The target is a bacterial antitoxin, or possibly one domain of it: MNKNYDYNQTFKIEQLNELSKGTTARLIGYLTKQNIDVKNSPNNLYVTLYLQFKEMLNLNLFKLNEKQLEQTEDYWKSMSQYVSSITNTKSVA

The starting binder is a nanobody: QVQLQESGGGVVGPGGSLRLACAFSGRIDDDYVIAWFRQTPGEERDFVAAIYFIVDSTSYGDFVEGRFTITRDNAKNTVNLQMNFLKPEDTADYYCAAIDLLLSPRDGIYWGQGTQVTVSS

Predicted structure:
């Protein structure tokens, strides 16, 4: 029985869930602030990004092969950097 | 339309605790944020805490410094704010807000009427 294979996949999926949830929470925090700050103009780019994040959060990561998991991880790493740059926020632990 | 009702405000001594509740009616799905704000006379509303339903995550204003905890009670359809180690500077009107992330920022906010918290000897 290859316990190391199952453990490595589970650990990678757990790390990816943390990254995706953290990135999404930072975007939502920014959207929340924009809803309060009357000086900022709302725009639909952030709502569109939120909807994309919602779709990506619903992916069943256990059904993805290793290449698809790597692509999903690359997506969230890119989005984490992008969200940080547009919101002036740091990644949450 | 979403309707919000705050409760739990009152008078407490320094270092004391209060638990605020925000009861909401209507359907609130995962695209909403429930948040608490506070306001003193003549000032803008200050962000206190938020709970983000879609990721089951929370955030807090810097002044909270770990003293407050926001939680959701699905059975009662409420969001609660546990406030510990209260200081005189926490004295304010506390407002609950429901923020629909799919609407434009100004059009997607529903406010409650507020509940007063007073911290005094």
């Amino acid at each position: 029985m290859n316990k190391n294979y199952d453990y490595n996949q589970t650990f990678k999926i757990e790390q990816l869930n943390e990254l995706s949830k953290g990135t999404t929470a930072r975007l939502i925090g920014y959207l929340t602030k924009q809803n309060i700050d009357v000086k900022n103009s709302p725009n639909n780019l952030y709502v569109t990004l939120y909807l994309q994040f919602k779709e990506m959060l619903n992916l069943n990561l256990f059904k993805l092969n290793e290449k698809q998991l790597e692509q999903t991880e690359d997506y969230w790493k890119s989005m984490s950097q992008y969200v940080s740059s547009i919101t002036n926020t740091k990644s949450v632990a | 339309q979403v309707q919000l009702q705050e409760s739990g405000g009152g008078v407490v001594g320094p270092g004391g605790s209060l638990r605020l509740a925000c009861a909401f009616s209507g359907r609130i799905d995962d695209d909403y944020v429930i948040a608490w704000f506070r306001q003193t006379p003549g000032e803008e509303r200050d962000f206190v805490a938020a709970i983000y339903f879609i990721v089951d995550s929370t955030s807090y204003g810097d002044f909270v410094e770990g003293r407050f905890t926001i939680t959701r009670d699905n059975a009662k359809n409420t969001v609660n704010l546990q406030m510990n180690f209260l200081k005189p500077e926490d004295t304010a009107d506390y407002y609950c807000a429901a923020i629909d992330l799919l609407l434009s920022p100004r059009d997607g906010i529903y406010w409650g009427q507020g509940t007063q918290v007073t911290v005094s000897s």

The site combines a helical surface, including the target's I28, L31, Y50, L51 and K54, with a loop around N35 and I36. The starting nanobody meets the helices through its binding loops CDR1, CDR2 and CDR3, and the target loop through CDR3 and the framework. Numbering is sequential along each chain, with no antibody scheme. All structures and binding effects here are computed, and none has been measured.

Each variant is built on and compared with the reference, the best design so far. Mutations are always in the binder.

What happens with I to M at position 34 and S to T at position 104?

Prediction: The variant is a better predicted binder and becomes the reference. CDR1 position 34 has no lasting target contact with either side chain. In CDR3, T104 grazes the target's N44, where serine grazed N35. The binder's I54 also loses contact with the target's Y50, so the contacts do not explain the gain.

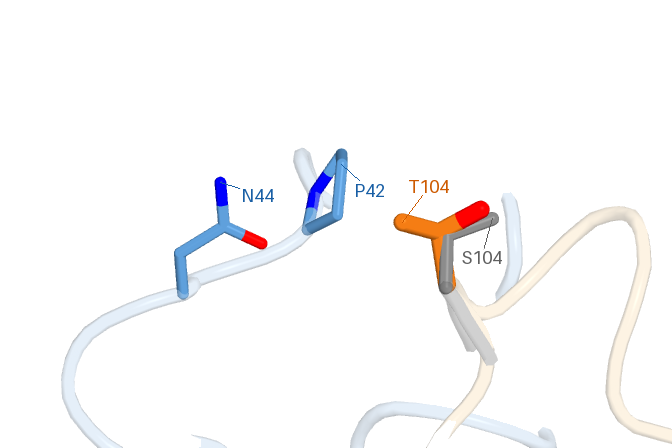
S to T at position 104 near the target's P42 and N44, with the old side chain gray, the new one orange and target residues blue. In every panel, a dashed line is a polar contact in that particular model; the text goes by what most predictions agree on, which may be fewer bonds.

What about Y to H at position 52, V to L at 55 and P to V at 105?

Prediction: This is a much poorer predicted binder, with no reliable placement on the target. In the reference, CDR2's Y52 rests on the target's A25 and I28, V55 on K21 and T24, and CDR3's P105 on N35 and P42. Reshaping these contacts or losing proline's rigidity could be responsible.

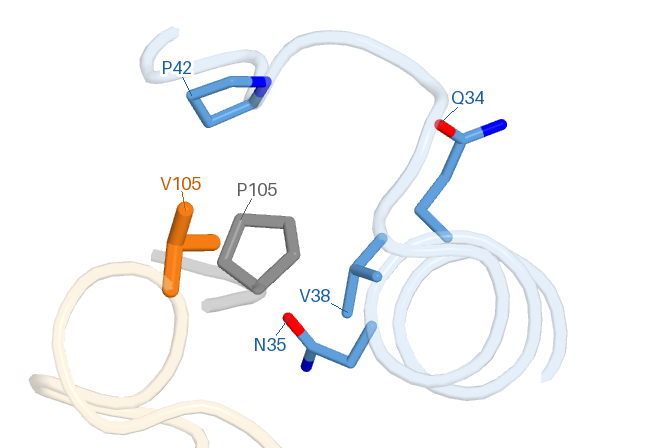
P to V at position 105, overlaid on the reference pose near the target's N35 and P42.

How does the binder fare with Y to W at position 52, V to Y at 55 and L to Y at 101?

Prediction: It is a poorer predicted binder, and its pose is uncertain. All these side chains grow, including CDR3's L101, which lay against the target's I28, L31 and Y50. The larger rings may crowd the helical surface.

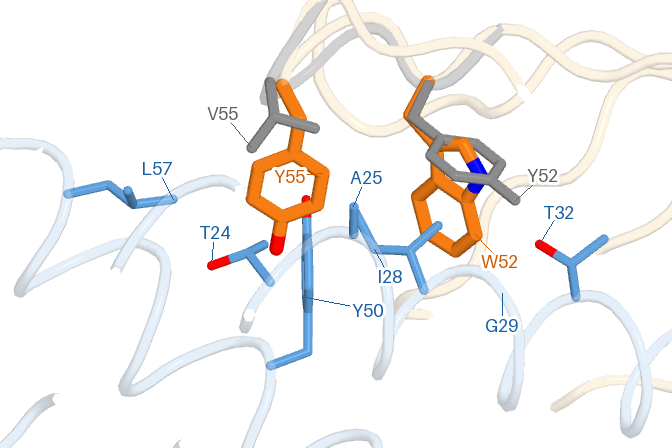
V to Y at position 55 and Y to W at 52, overlaid on the reference pose near the target's T24, A25 and I28.

What follows from V to T at positions 33 and 55, with L to V at 102?

Prediction: A much poorer predicted binder results, without a dependable pose. CDR1's V33 skimmed the target's I28 and T32, while CDR3's L102 lay on Y50 and L51. Threonine replaces a valine methyl with a hydroxyl, and valine is shorter than leucine, so nonpolar contact probably suffers.

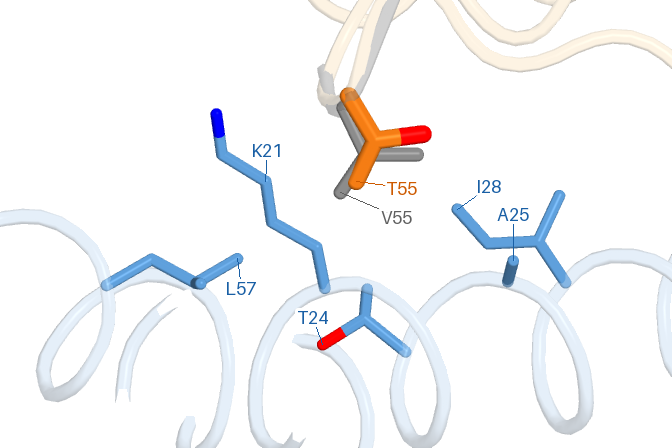
V to T at position 55, overlaid on the reference pose near the target's K21 and T24.

And V to T at position 55 with L to F at 102?

Prediction: This too is a much poorer predicted binder that cannot be placed reliably. Phenylalanine keeps position 102 nonpolar but may fit the target's Y50 and L51 badly. Threonine at 55, shared with the previous variant, is equally suspect.

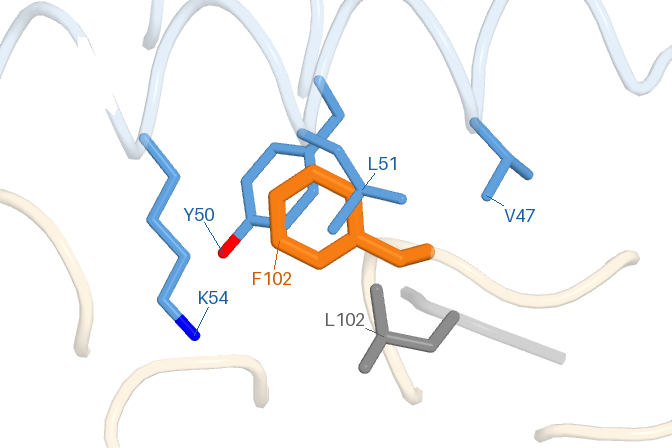
L to F at position 102, overlaid on the reference pose near the target's Y50 and L51.

What comes of D to N at position 31, T to S at 104 and I to E at 109?

Prediction: The outcome is a much poorer predicted binder with an unresolved pose. CDR1's D31 had a hydrogen bond to the target's Y50 and a salt bridge to K54, and neutral asparagine cannot keep that charge pairing. This is a plausible cause, though T104 changes too, as does CDR3's I109, which contacted the target's N35 and I36.

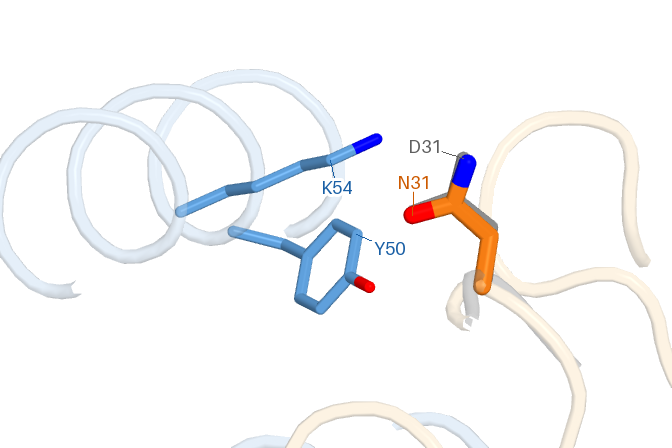
D to N at position 31, overlaid on the reference pose near the target's Y50 and K54.

How do Y to D at position 52 and I to E at 109 compare?

Prediction: They give a better predicted binder, and both are carried forward. D52 keeps the target's I28 but releases A25, and E109 only brushes N35. Elsewhere, the binder's D30 gains a salt bridge to K54, F47 reaches I36 and I54 reaches I28, while L102 loses L51 and P105 loses P42. Removing the tyrosine ring may let neighboring residues settle differently. Evidently glutamate at 109 can be tolerated.

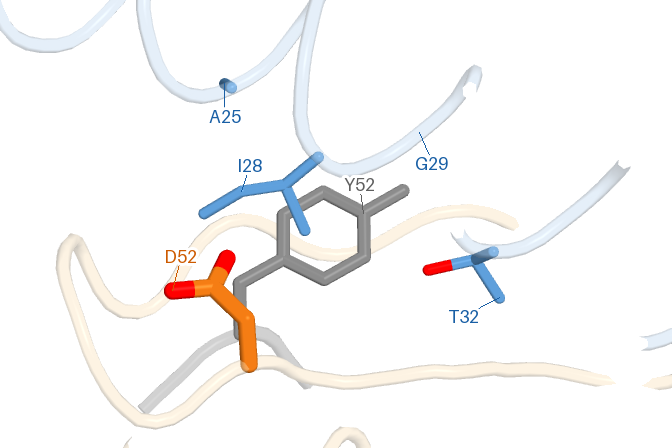
Y to D at position 52 near the target's A25 and I28.

What is the effect of I to L at position 54, S to G at 57 and L to S at 103?

Prediction: This variant is a better predicted binder and takes over as the reference. In CDR2, L54 keeps the target's I28, Y50 and K54 and adds L57, perhaps because leucine branches farther from the backbone. G57 retains only a light touch on A25, and CDR3 position 103 moves from grazing N35 and P42 to grazing D37 and K39.

The pose shifts. The binder's V33 now meets the target's T32, F47 meets K33 and L102 regains L51, while F37, F47 and I99 leave I36. No single mutation can be credited.

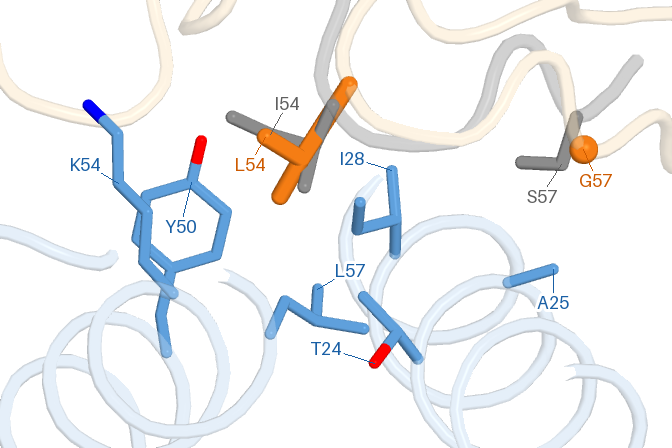
I to L at position 54 and S to G at 57 near the target's A25, I28, Y50 and L57.

What about D to I at position 30, L to I at 101 and S to D at 103?

Prediction: The result is a better predicted binder, which becomes the reference. D103 turns a glancing contact into a salt bridge with the target's K39. I101 keeps Y50 and trades I28 and V38 for L31, while I30 gives up aspartate's salt bridge to K54. The new charge pair and altered nonpolar fit may together outweigh that loss.

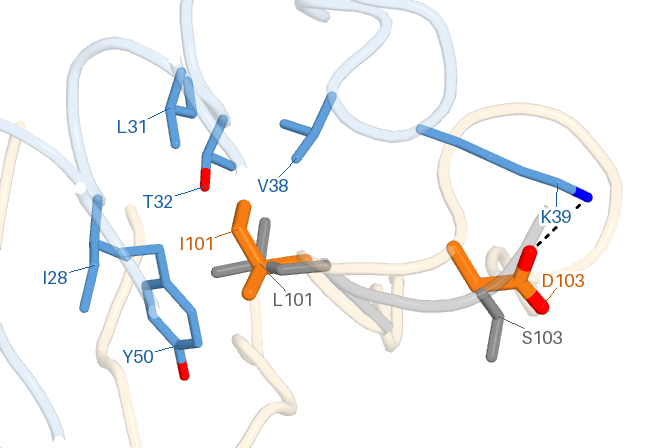
L to I at position 101 and S to D at 103 near the target's L31, K39 and Y50.

What happens with D to Y at position 52 and I to L at 101?

Prediction: Restoring these starting residues makes a much poorer predicted binder. Y52 adds contact with the target's A25 and G29, including a hydrogen bond to the G29 backbone, and L101 swaps L31 for I28. However, the pose shifts, the binder's V55 leaves the target's L57, and the D103 salt bridge breaks. Local gains seem to come at the expense of the wider fit.

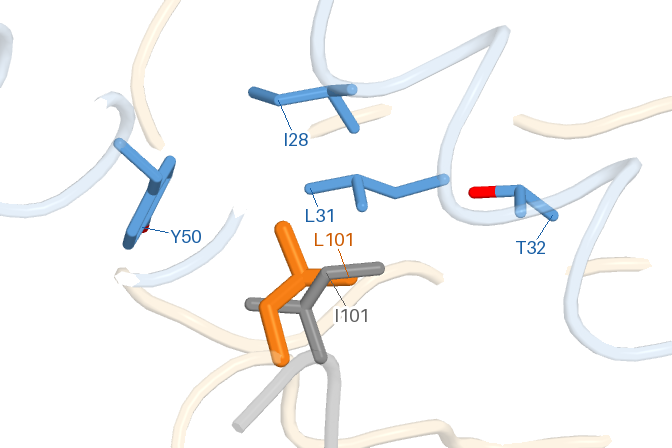
I to L at position 101 near the target's I28, L31 and Y50.

And L to I at position 54 with D to R at 103?

Prediction: It is a poorer predicted binder. I54 no longer reaches the target's L57. R103 contacts V38 and hydrogen-bonds to the L31 backbone, but its positive charge cannot pair with K39. These gains, and new contacts from the binder's V33 and I101 to I28, apparently fall short of compensating.

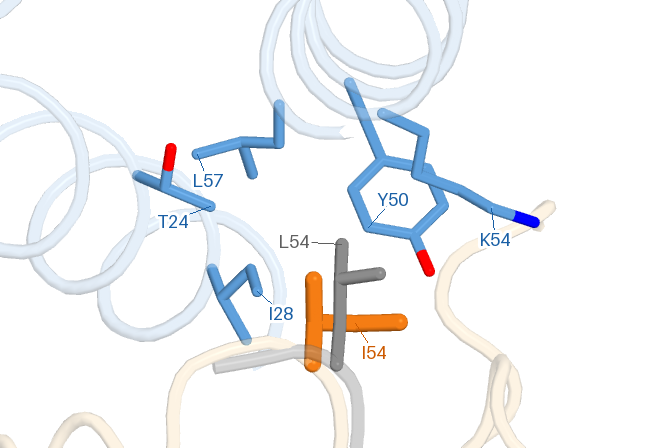
L to I at position 54 near the target's I28, Y50 and L57.

What follows from D to G at position 31, T to V at 104 and E to P at 109?

Prediction: A much poorer predicted binder emerges, in a shifted pose. G31 loses the bonds to the target's Y50 and K54. Position 104 exchanges threonine's hydrogen bond to the I36 backbone for a backbone-mediated bond to S41, and P109 makes no lasting contact. The D103 salt bridge also goes. Lost polar anchoring probably outweighs the nonpolar contacts gained at the target's I28 and I36.

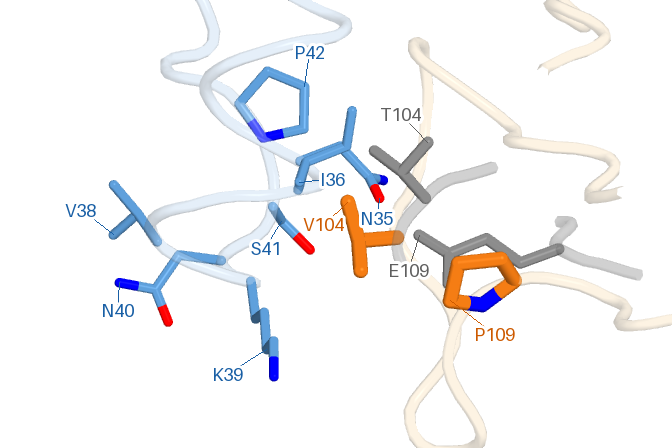
T to V at position 104 and E to P at 109 near the target's N35, I36 and S41.

How does the binder fare with I to E at position 101, L to V at 102 and D to Q at 107?

Prediction: It is a much poorer predicted binder, with no trustworthy pose. Glutamate puts a charge where isoleucine met the target's L31 and Y50, which is likely costly, and valine shortens the reach toward L51. CDR3's D107 had no lasting target contact to lose.

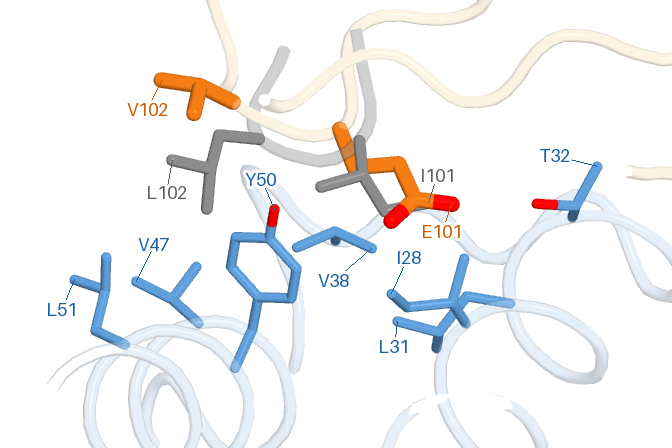
I to E at position 101 and L to V at 102, overlaid on the reference pose near the target's L31, Y50 and L51.

What comes of D to S at position 52, S to T at 59 and I to F at 101?

Prediction: Together they make a much poorer predicted binder. S52 still contacts the target's I28. CDR2's T59 presses on G29, which serine only skimmed, and hydrogen-bonds to the A25 backbone. F101 keeps L31 but trades Y50 for T32. The binder's L54 loses I28 and D103 loses K39, suggesting that the added bulk disturbs the fit.

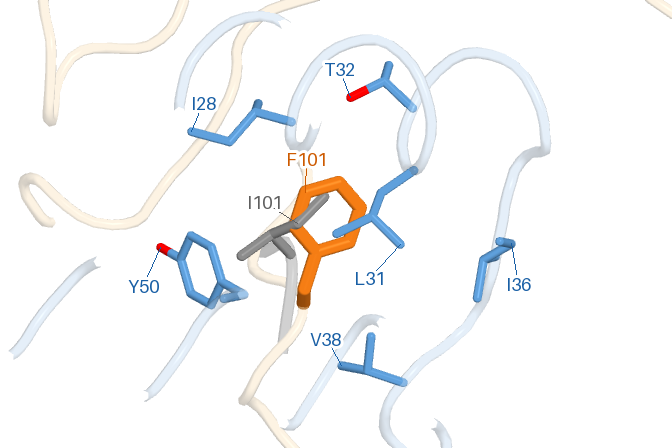
I to F at position 101 near the target's L31, T32 and Y50.

What about L to S at position 54 and L to A at 102?

Prediction: This is a much poorer predicted binder whose placement is unclear. Between them, the leucines covered the target's I28, Y50, L51, K54 and L57. Serine and alanine are probably too small to keep that surface away from water.

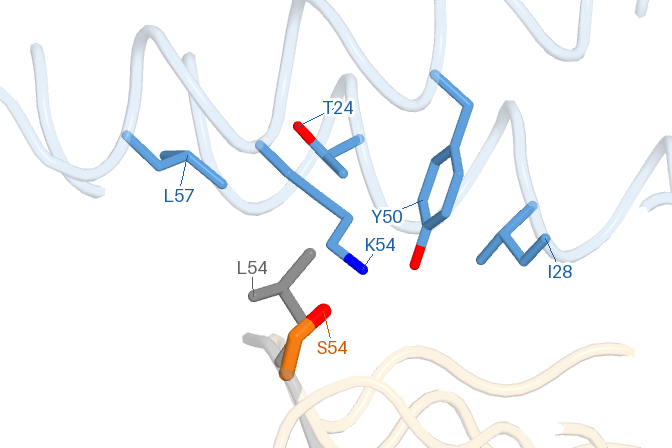
L to S at position 54, overlaid on the reference pose near the target's I28, Y50 and L57.

What is the effect of S to Y at position 59 and L to Y at 102?

Prediction: The variant is a much poorer predicted binder. Y59 spreads over the target's A25, I28 and G29 and hydrogen-bonds to the A25 backbone, while Y102 keeps Y50 and L51. Yet the pose moves, separating the binder's V55 from L57 and D103 from K39. Accommodating the rings may cost more than their contacts return.

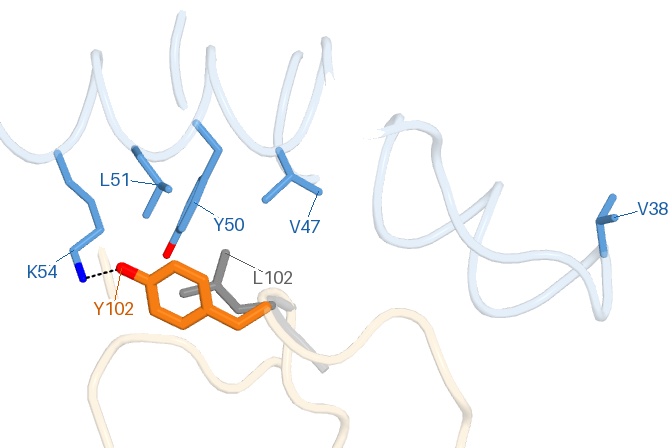
L to Y at position 102 near the target's Y50 and L51.

And L to K at position 54 with I to N at 99?

Prediction: These yield a much poorer predicted binder, lacking a reliable pose. Lysine brings a positive charge into a largely nonpolar patch beside the target's own K54. That seems the likelier cause, since CDR3's I99 only brushed the target's T32, though asparagine could also disturb the loop.

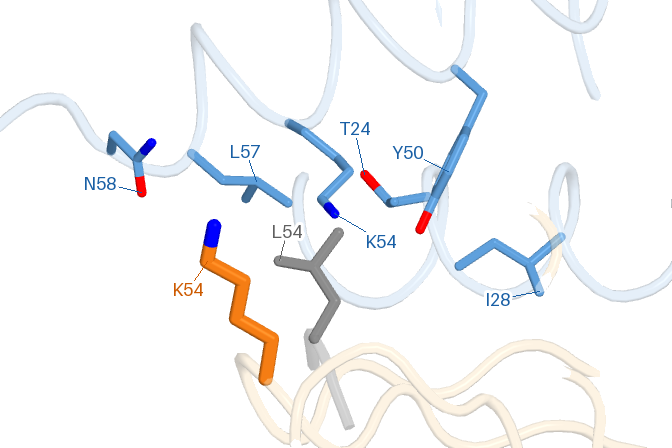
L to K at position 54, overlaid on the reference pose near the target's I28, K54 and L57.

What happens with A to N at position 35, S to N at 59 and I to M at 101?

Prediction: The outcome is a much poorer predicted binder. CDR1 position 35 still just grazes the target's T32. N59 contacts G29 and hydrogen-bonds to the A25 backbone, and M101 adds I28 to L31 and Y50. The contacts do not explain the decline.

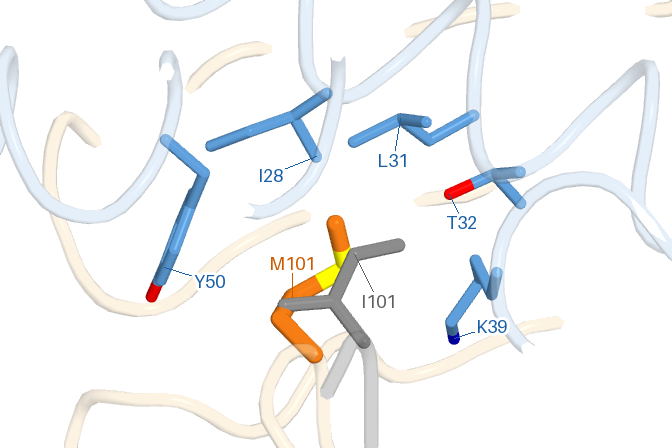
I to M at position 101 near the target's I28, L31 and Y50.

What follows from I to T at position 30, V to D at 33 and V to F at 55?

Prediction: It is a much poorer predicted binder, and its pose is undetermined. I30 only skimmed the target's Y50 and K54, but V33 rested on T32, and V55 fitted against K21, T24, A25 and L57. A buried charge at 33 or an oversized ring at 55 could each be responsible.

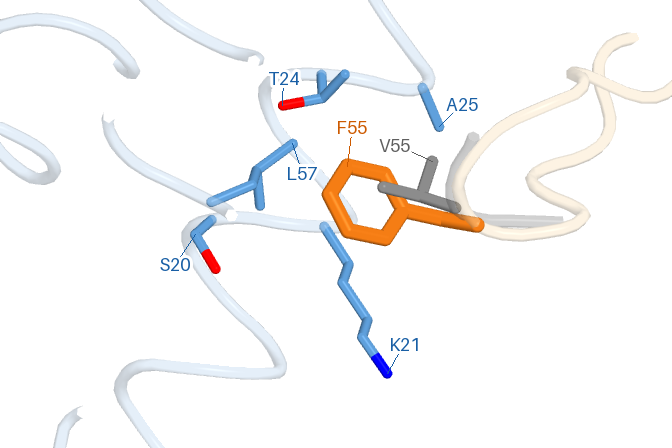
V to F at position 55, overlaid on the reference pose near the target's K21, T24, A25 and L57.

The best design overall is the reference that introduced I30, I101 and D103. It also carries M34, D52, L54, G57, T104 and E109, has a confidently modelled interface, and is a much better predicted binder than the start.

Its sequence is: QVQLQESGGGVVGPGGSLRLACAFSGRIDIDYVMAWFRQTPGEERDFVAAIDFLVDGTSYGDFVEGRFTITRDNAKNTVNLQMNFLKPEDTADYYCAAIDILDTPRDGEYWGQGTQVTVSS

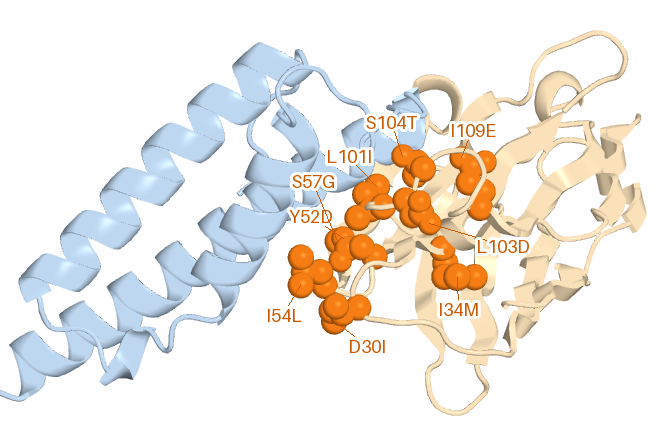
The whole final complex, with the target pale blue, the binder pale orange and side chains that differ from the start as orange spheres.

For this target, the predictions favor medium-sized aliphatic side chains on the helices. The binder's L54 covers the target's I28, Y50, K54 and L57, V55 covers K21, T24, A25 and L57, I101 meets L31 and Y50, and L102 meets Y50 and L51. The binder's V33 and F47 rest on T32, and the small D52 sits against I28.

Around that core, the predictions favor acidic residues facing the target's lysines: D31 with K54 and the Y50 hydroxyl, D103 with K39, and framework D62 with K33. The binder's T104 and P105 hold the target loop at I36 and D37.

Variants that put aromatic rings, charges or very small residues at binder positions 54, 55, 101 or 102 are poorer predicted binders, as are those that remove the charge at 31, reverse it at 103 or enlarge S59. Because mutations always come in groups, these preferences are inferences. They favor preserving the whole fit over adding a local contact.